# Reading a nanobody interface, edit by edit

The target is a putative pterin-4-alpha-carbinolamine dehydratase from Pseudomonadota: MSTALSEKTCSACRGGVPSLDTDEAGKLLAEVPEWQLNDDATLLSREFRFDNFRQAMTFAGQVGELAEEQGHHPVITFGWGFCRIETQTRKIHGLHENDFILAAKIDELLN

The starting binder is a 120-residue nanobody: EVQLVESGGGVVQPGGSLRLSCAASGFPFSLAIMSWVRQAPGKGPEWVSSIDDVFNTILYADSVKGRFTISRDNSKNTLYLQMNSLRPEDTALYYCAKEVLGKKEKFDYSSQGTLVTVSS

Here is the predicted structure of the unmutated complex.
């Protein structure tokens, strides 16, 4: 068993490298099983549920600061009772290990 | 595993000062909302202060405003409570707590605490 995703640090992604294929993404998804891939495995997302707007806003802020620390930034959508996180690596038009590293670290915010 | 360990309690005269520490591990400390809670003998828990570095928010209970100062050192994963102008009614078991979002209990993780006794 290699180093857990949540213990890794996002790294710079060079443009021109291929995105993860479906098999590669599927293996990483197993380490963040509450997250979902879109149909062509180019976007990784999860929706978090809360009791009210303040909890959702607090979580979104925590995700935002985490993203700044990692240098890898998701789209964050939140409202009353929910916060949805969508991550991808735009330079390669798909998914990179960084997306899964970020997802694992986001999951740890709720521990 | 989330772990919180308090220290710095003791016996002090009215008007004295103490600095409490809470060493934290097992979670992203800098992103968490951290609190001090106290429990006097025979009473229920009383929230004392909270600190949130993400939104730069610090809050105090009215009973301690102007006398207590919460702070944190994210490089040491340590939460502090500087208590000045202590009064006998500040006597309590003090413990730090981590907020857990999306749970019934706001403070699901707490510890054994450190005892502060203010008496002559």
């Amino acid at each position: 068993m290699s180093t857990a995703l949540s213990e890794k640090t996002c790294s710079a992604c060079r443009g021109g490298v291929p995105s993860l294929d479906t098999d590669e993404a599927g293996k990483l998804l197993a380490e963040v099983p509450e997250w979902q891939l879109n149909d062509d495995a180019t976007l990784l997302s999860r929706e978090f549920r809360f009791d009210n707007f303040r909890q959702a806003m607090t979580f979104a802020g925590q995700v935002g600061e985490l993203a700044e620390e990692q240098g890898h930034h998701p789209v964050i959508t939140f409202g009353w009772g929910f916060c949805r996180i969508e991550t991808q690596t735009r330079k390669i038009h798909g998914l990179h290990e960084n997306d899964f590293i970020l997802a694992a670290k986001i999951d740890e915010l709720l521990n | 595993e989330v772990q919180l360990v308090e220290s710095g309690g003791g016996v002090v005269q009215p008007g004295g000062s103490l600095r409490l520490s809470c060493a934290a591990s097992g979670f992203p400390f800098s992103l968490a909302i951290m609190s001090w809670v106290r429990q006097a003998p025979g009473k229920g828990p009383e929230w004392v202060s909270s600190i949130d570095d993400v939104f730069n928010t610090i809050l105090y209970a009215d009973s301690v405003k102007g006398r207590f100062t919460i702070s944190r050192d994210n490089s040491k994963n340590t939460l502090y409570l500087q208590m000045n102008s202590l009064r006998p009614e500040d006597t309590a078991l003090y413990y730090c707590a981590k907020e857990v979002l999306g749970k019934k209990e706001k403070f699901d993780y707490s510890s054994q605490g450190t005892l502060v006794t203010v008496s002559s």

Residues are numbered sequentially along each chain, without an antibody numbering scheme. All structures and binding effects here come from computation rather than measurement.

The site centers on a target helix. The binder's L31, in CDR1, rests against target E65 and L66, and its backbone hydrogen-bonds to Q62. In CDR2, V54 lies against target G61 and E65, while F55 covers M57, T58 and G61. From CDR3, L101 meets target T58 and F59. At the base of that loop, K98 hydrogen-bonds to the backbone of N111, the target's last residue.

## Trial 1: L31→K + F55→M

L31→K + F55→M, within the nanobody's binding region, is predicted to strongly disfavor binding. The variant has no reliable placement on the target. Lysine puts a charge where leucine lay against target E65 and L66, and methionine replaces the flat ring over G61 with a flexible chain. Either edit could be responsible. The starting design remains the running best.

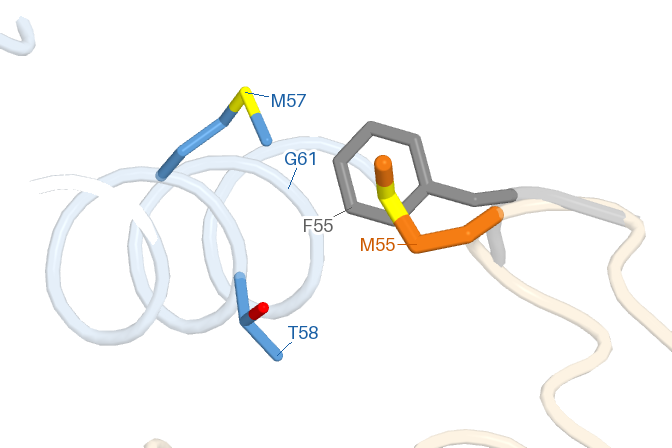
F55→M laid onto the earlier design's pose, with the old side chain in gray, the new one in orange and target M57, T58 and G61 in blue. Each close-up shows one of several predicted models, with close polar atoms joined by dashes; the text goes by what most predictions agree on, which may be fewer bonds.

## Trial 2: V100→N

As long as V100→N is included, the binder is expected to outbind the running best. In CDR3, valine only grazes target L110, and asparagine only grazes N111. Elsewhere, binder L101 gains contact with target Q55, while binder V54 loses E65. A polar side chain may suit this lightly engaged position, though the contacts offer no clear explanation. The edit is carried forward.

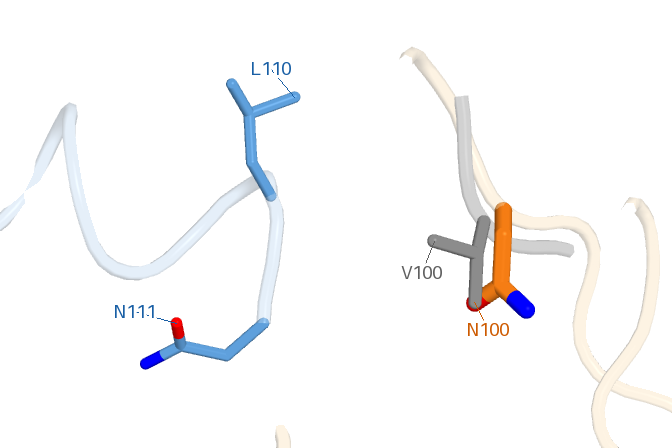
V100→N with target L110 and N111.

## Trial 3: L31→D

With L31→D, the binder's predicted affinity for the target falls sharply. In the running best, leucine sits against target E65 and L109, with its backbone bonded to Q62. The aspartate variant finds no convincing pose. Aspartate offers little nonpolar surface, and its negative charge would sit beside target E65, probably compounding the loss. Leucine stays.

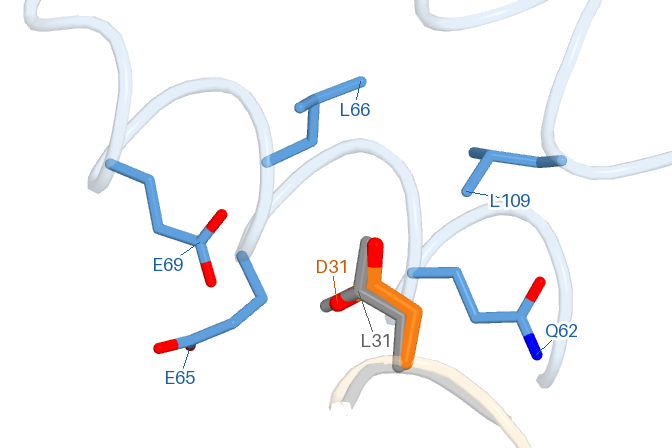
L31→D laid onto the earlier design's pose, with target Q62, E65, L66, E69 and L109.

## Trial 4: V54→I

V54→I is likely a setback for modelled binding. Valine lies against target G61 and Q62, and isoleucine keeps both while also reaching E65. The added contact does not explain the decline. One possibility is that the binder already sits so close to the helix that an extra carbon strains the fit. The edit is dropped.

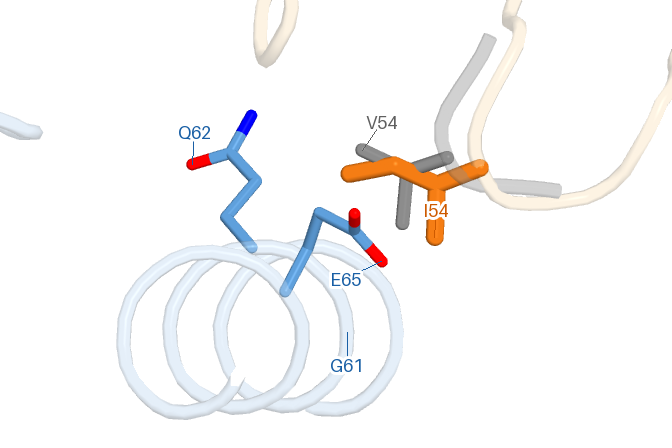
V54→I with target G61, Q62 and E65.

## Trial 5: L101→V

L101→V, in the binder's CDR3, is computed to disfavor binding. Leucine spans target F50, Q55, T58 and F59. The shorter valine holds on to F50 and Q55 but loses T58 and F59, although binder V54 regains target E65. Leucine's reach across this partly aromatic patch appears to matter, and it is retained.

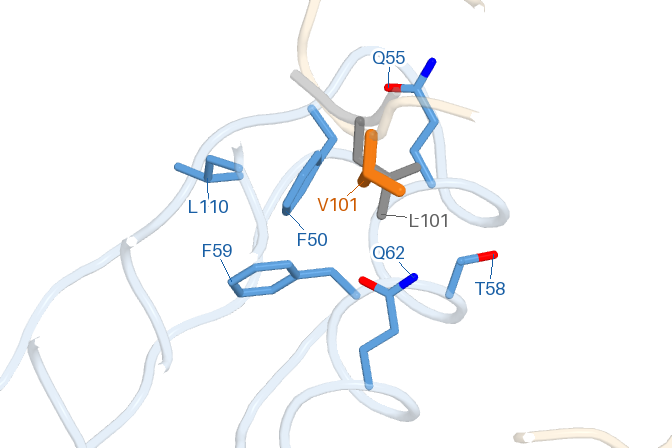
L101→V with target residues including F50, Q55, T58 and F59.

## Trial 6: L31→N

With L31→N included, the binder is predicted to fall far short of the running best. Leucine's contacts with target E65 and L109 give way to an uncertain binding arrangement. Asparagine is uncharged, so charge repulsion alone is unlikely to explain the earlier aspartate result. Loss of hydrophobic packing fits both. The edit is set aside.

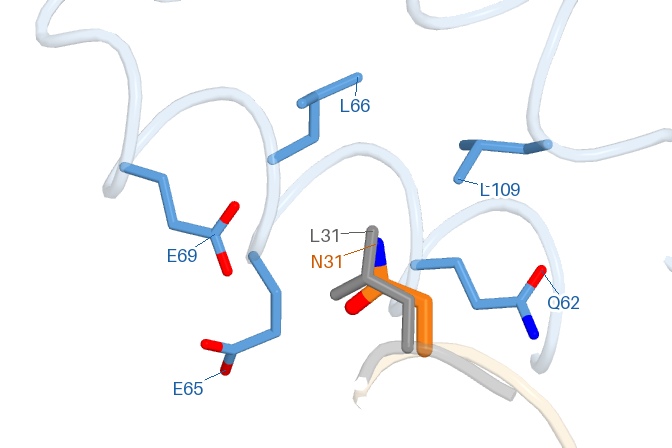
L31→N with target Q62, E65, L66, E69 and L109.

## Trial 7: V54→L

With V54→L, computed affinity drops steeply. Valine fits against target G61 and Q62, whereas the leucine variant cannot be placed with confidence. Glycine has no side chain, so G61 lets a compact partner approach the helix closely. Isoleucine keeps valine's branch next to the backbone and leucine moves it outward, which may be why leucine costs more. Valine stays.

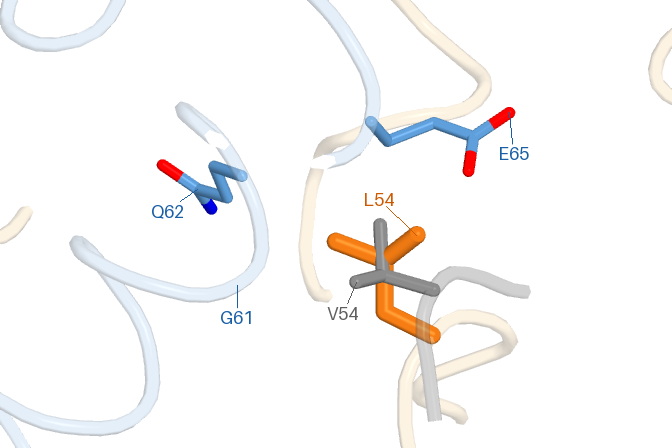
V54→L with target G61, Q62 and E65.

## Trial 8: K98→L

K98→L is likely a major setback for predicted binding. The binder's lysine donates a hydrogen bond to the backbone of target N111, which leucine's side chain cannot do, and no dependable pose emerges after the edit. That bond may be an anchor, though lysine could also help shape CDR3. The running best is unchanged.

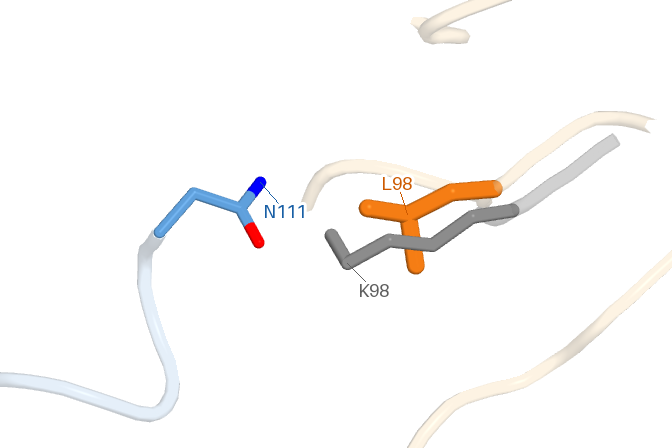
K98→L with target N111.

## Trial 9: L31→H

L31→H, in the binder's CDR1, is predicted to weigh heavily against binding. Where leucine nestles against target E65 and L109, histidine leaves the complex without a well-defined arrangement. Its ring has bulk but is flat and polar, which suggests that size alone cannot replace an aliphatic side chain here. Leucine is kept.

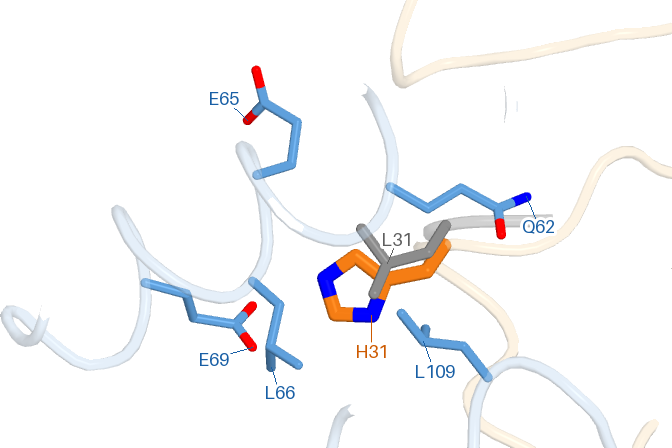
L31→H with target Q62, E65, L66, E69 and L109.

## Trial 10: S30→H

As long as it carries S30→H, the binder is expected to outbind the running best. Serine at this CDR1 position only brushes target E69. Histidine both rests against that glutamate and hydrogen-bonds to it, so its longer reach probably turns a near miss into a useful interaction. The edit joins V100→N in the running best.

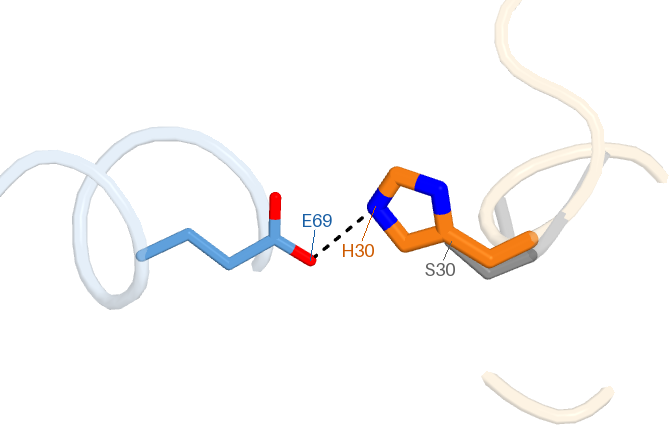
S30→H with target E69.

## Trial 11: E105→D

With E105→D, the binder's predicted affinity stays about where it was. Neither glutamate nor aspartate at this CDR3 position makes lasting contact with the target. Shortening the side chain while keeping its charge presumably changes little at the interface. The edit is not carried forward.

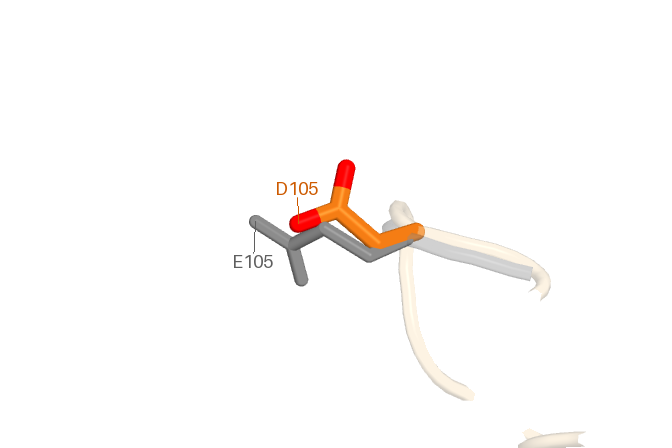
E105→D on the binder, with no target residue close enough to be drawn.

## Trial 12: V54→D

V54→D is likely a severe setback for computed binding. Valine sits against target G61 in the running best, and the aspartate variant has no trustworthy pose. Aspartate is similar in size, so chemistry is the more probable problem: it would press a charge against the helix near the target's acidic E65. Valine is retained.

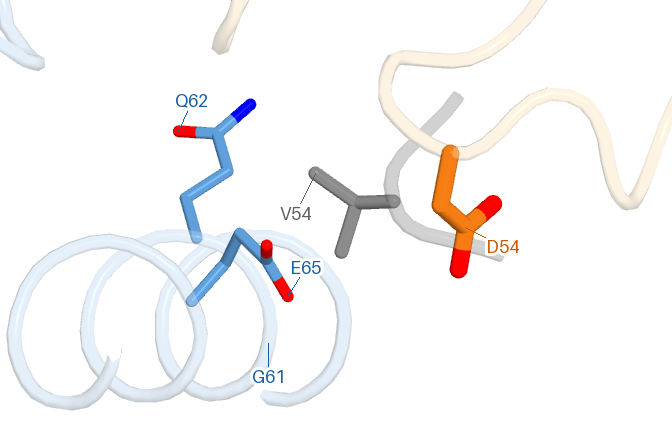
V54→D laid onto the earlier design's pose, with target G61, Q62 and E65.

## Trial 13: K103→I

K103→I, at the edge of the binding region in CDR3, is modelled as disfavoring binding. Lysine makes glancing contact with target L110 and N111, while isoleucine has no consistent partner. So small a change in contacts hardly explains the result, though a positive charge may be useful near the end of the target chain. Lysine stays.

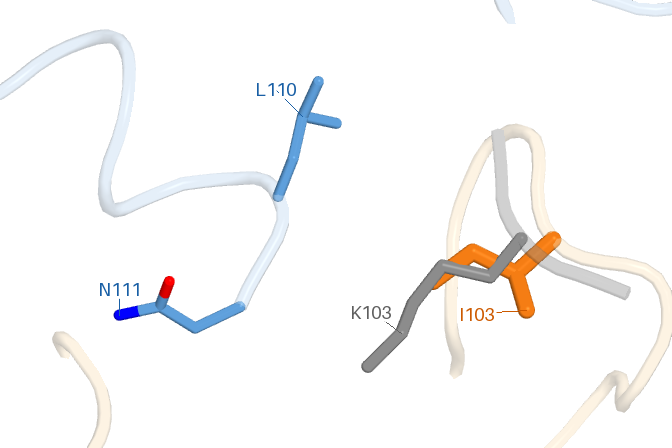
K103→I with target L110 and N111.

## Trial 14: L101→P

With L101→P included, the binder is expected to underperform the running best by a wide margin. Proline keeps target F50 and Q55 and picks up L110, while binder V2 gains contact with target N111. Like valine at this position, however, proline gives up target T58 and F59. It also constrains the CDR3 backbone, which may account for the larger penalty. The edit is dropped.

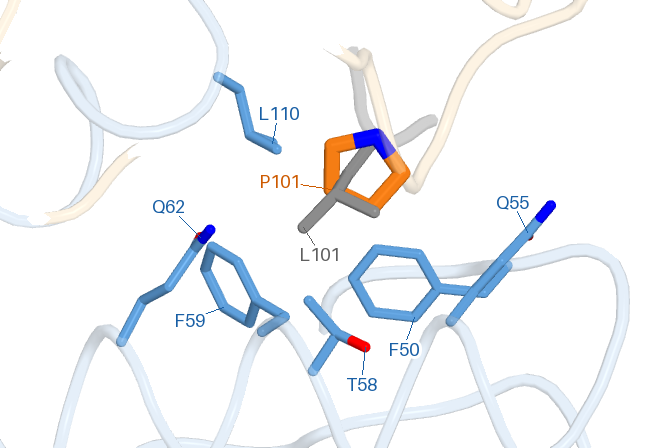
L101→P with target F50, Q55, T58, F59, Q62 and L110.

## Trial 15: F55→Y

With F55→Y, modelled affinity is essentially unchanged. The binder's phenylalanine lies over target G61. Tyrosine covers both M57 and G61 and adds hydrogen bonds to their backbone. Those bonds may only repay the cost of taking its hydroxyl out of water. Either ring seems acceptable, and the running best keeps phenylalanine.

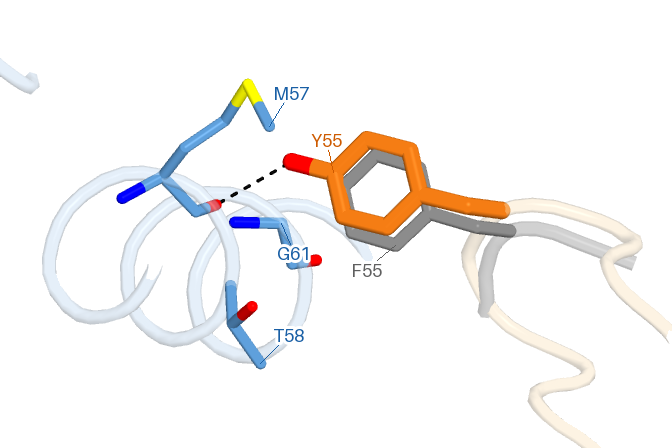
F55→Y with target M57, T58 and G61.

## Trial 16: P28→L + G102→H

P28→L + G102→H is likely an improvement in predicted binding. In CDR1, proline only skims target E108 and L109, whereas leucine settles against both. In CDR3, glycine's faint contacts with target R49, F50 and Q55 give way to histidine resting on L110. Binder F55 also regains target T58. Both larger side chains plausibly fill space near the end of the target chain, but neither is tested alone, so the credit cannot be divided. Both edits are kept.

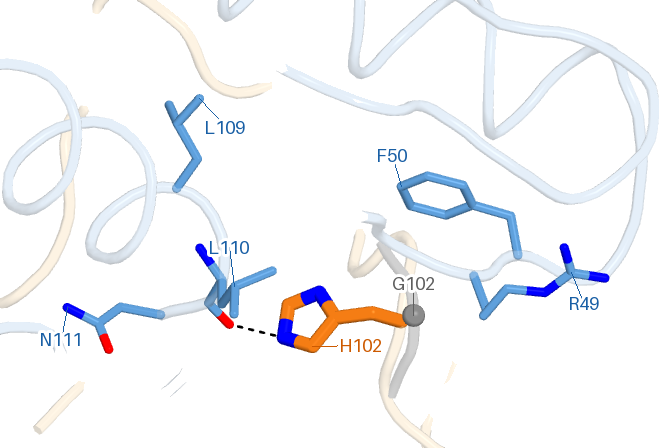
G102→H with target R49, F50, L109, L110 and N111.

## What this target wants from a binder

The best design overall carries P28→L + S30→H + V100→N + G102→H: EVQLVESGGGVVQPGGSLRLSCAASGFLFHLAIMSWVRQAPGKGPEWVSSIDDVFNTILYADSVKGRFTISRDNSKNTLYLQMNSLRPEDTALYYCAKENLHKKEKFDYSSQGTLVTVSS

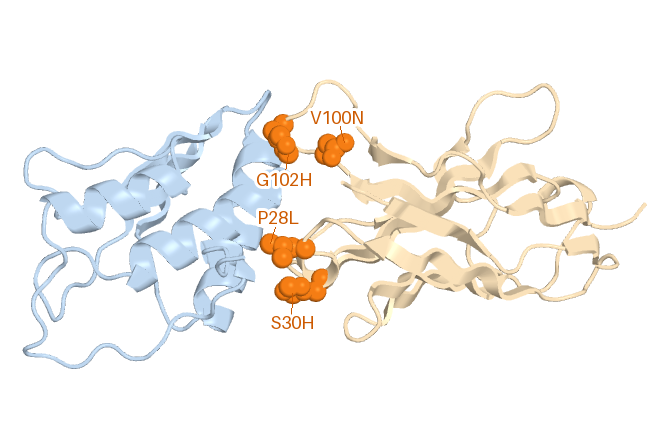
The whole final complex, with the target in pale blue, the binder in pale orange and side chains that differ from the start as orange spheres.

This design is predicted to bind far better than the start, with moderate confidence in its modelled interface.

The predictions favor a closely fitted nonpolar core on the binder: leucine at 31 against target E65, L66 and L109, compact valine at 54 over G61, and leucine at 101 reaching T58 and F59. Either phenylalanine or tyrosine suits binder position 55, and lysine at 98 supplies a hydrogen bond to the backbone of target N111.

Around that core, they favor histidine at binder position 30 to bond with target E69, asparagine at 100 and lysine at 103. Leucine at 28 and histidine at 102 are favored as a pair, covering target E108 through L110.

They argue against polar or charged side chains at binder position 31, extra bulk or negative charge at 54, shorter residues such as valine or proline at 101, and hydrophobic replacements for the lysines at 98 and 103.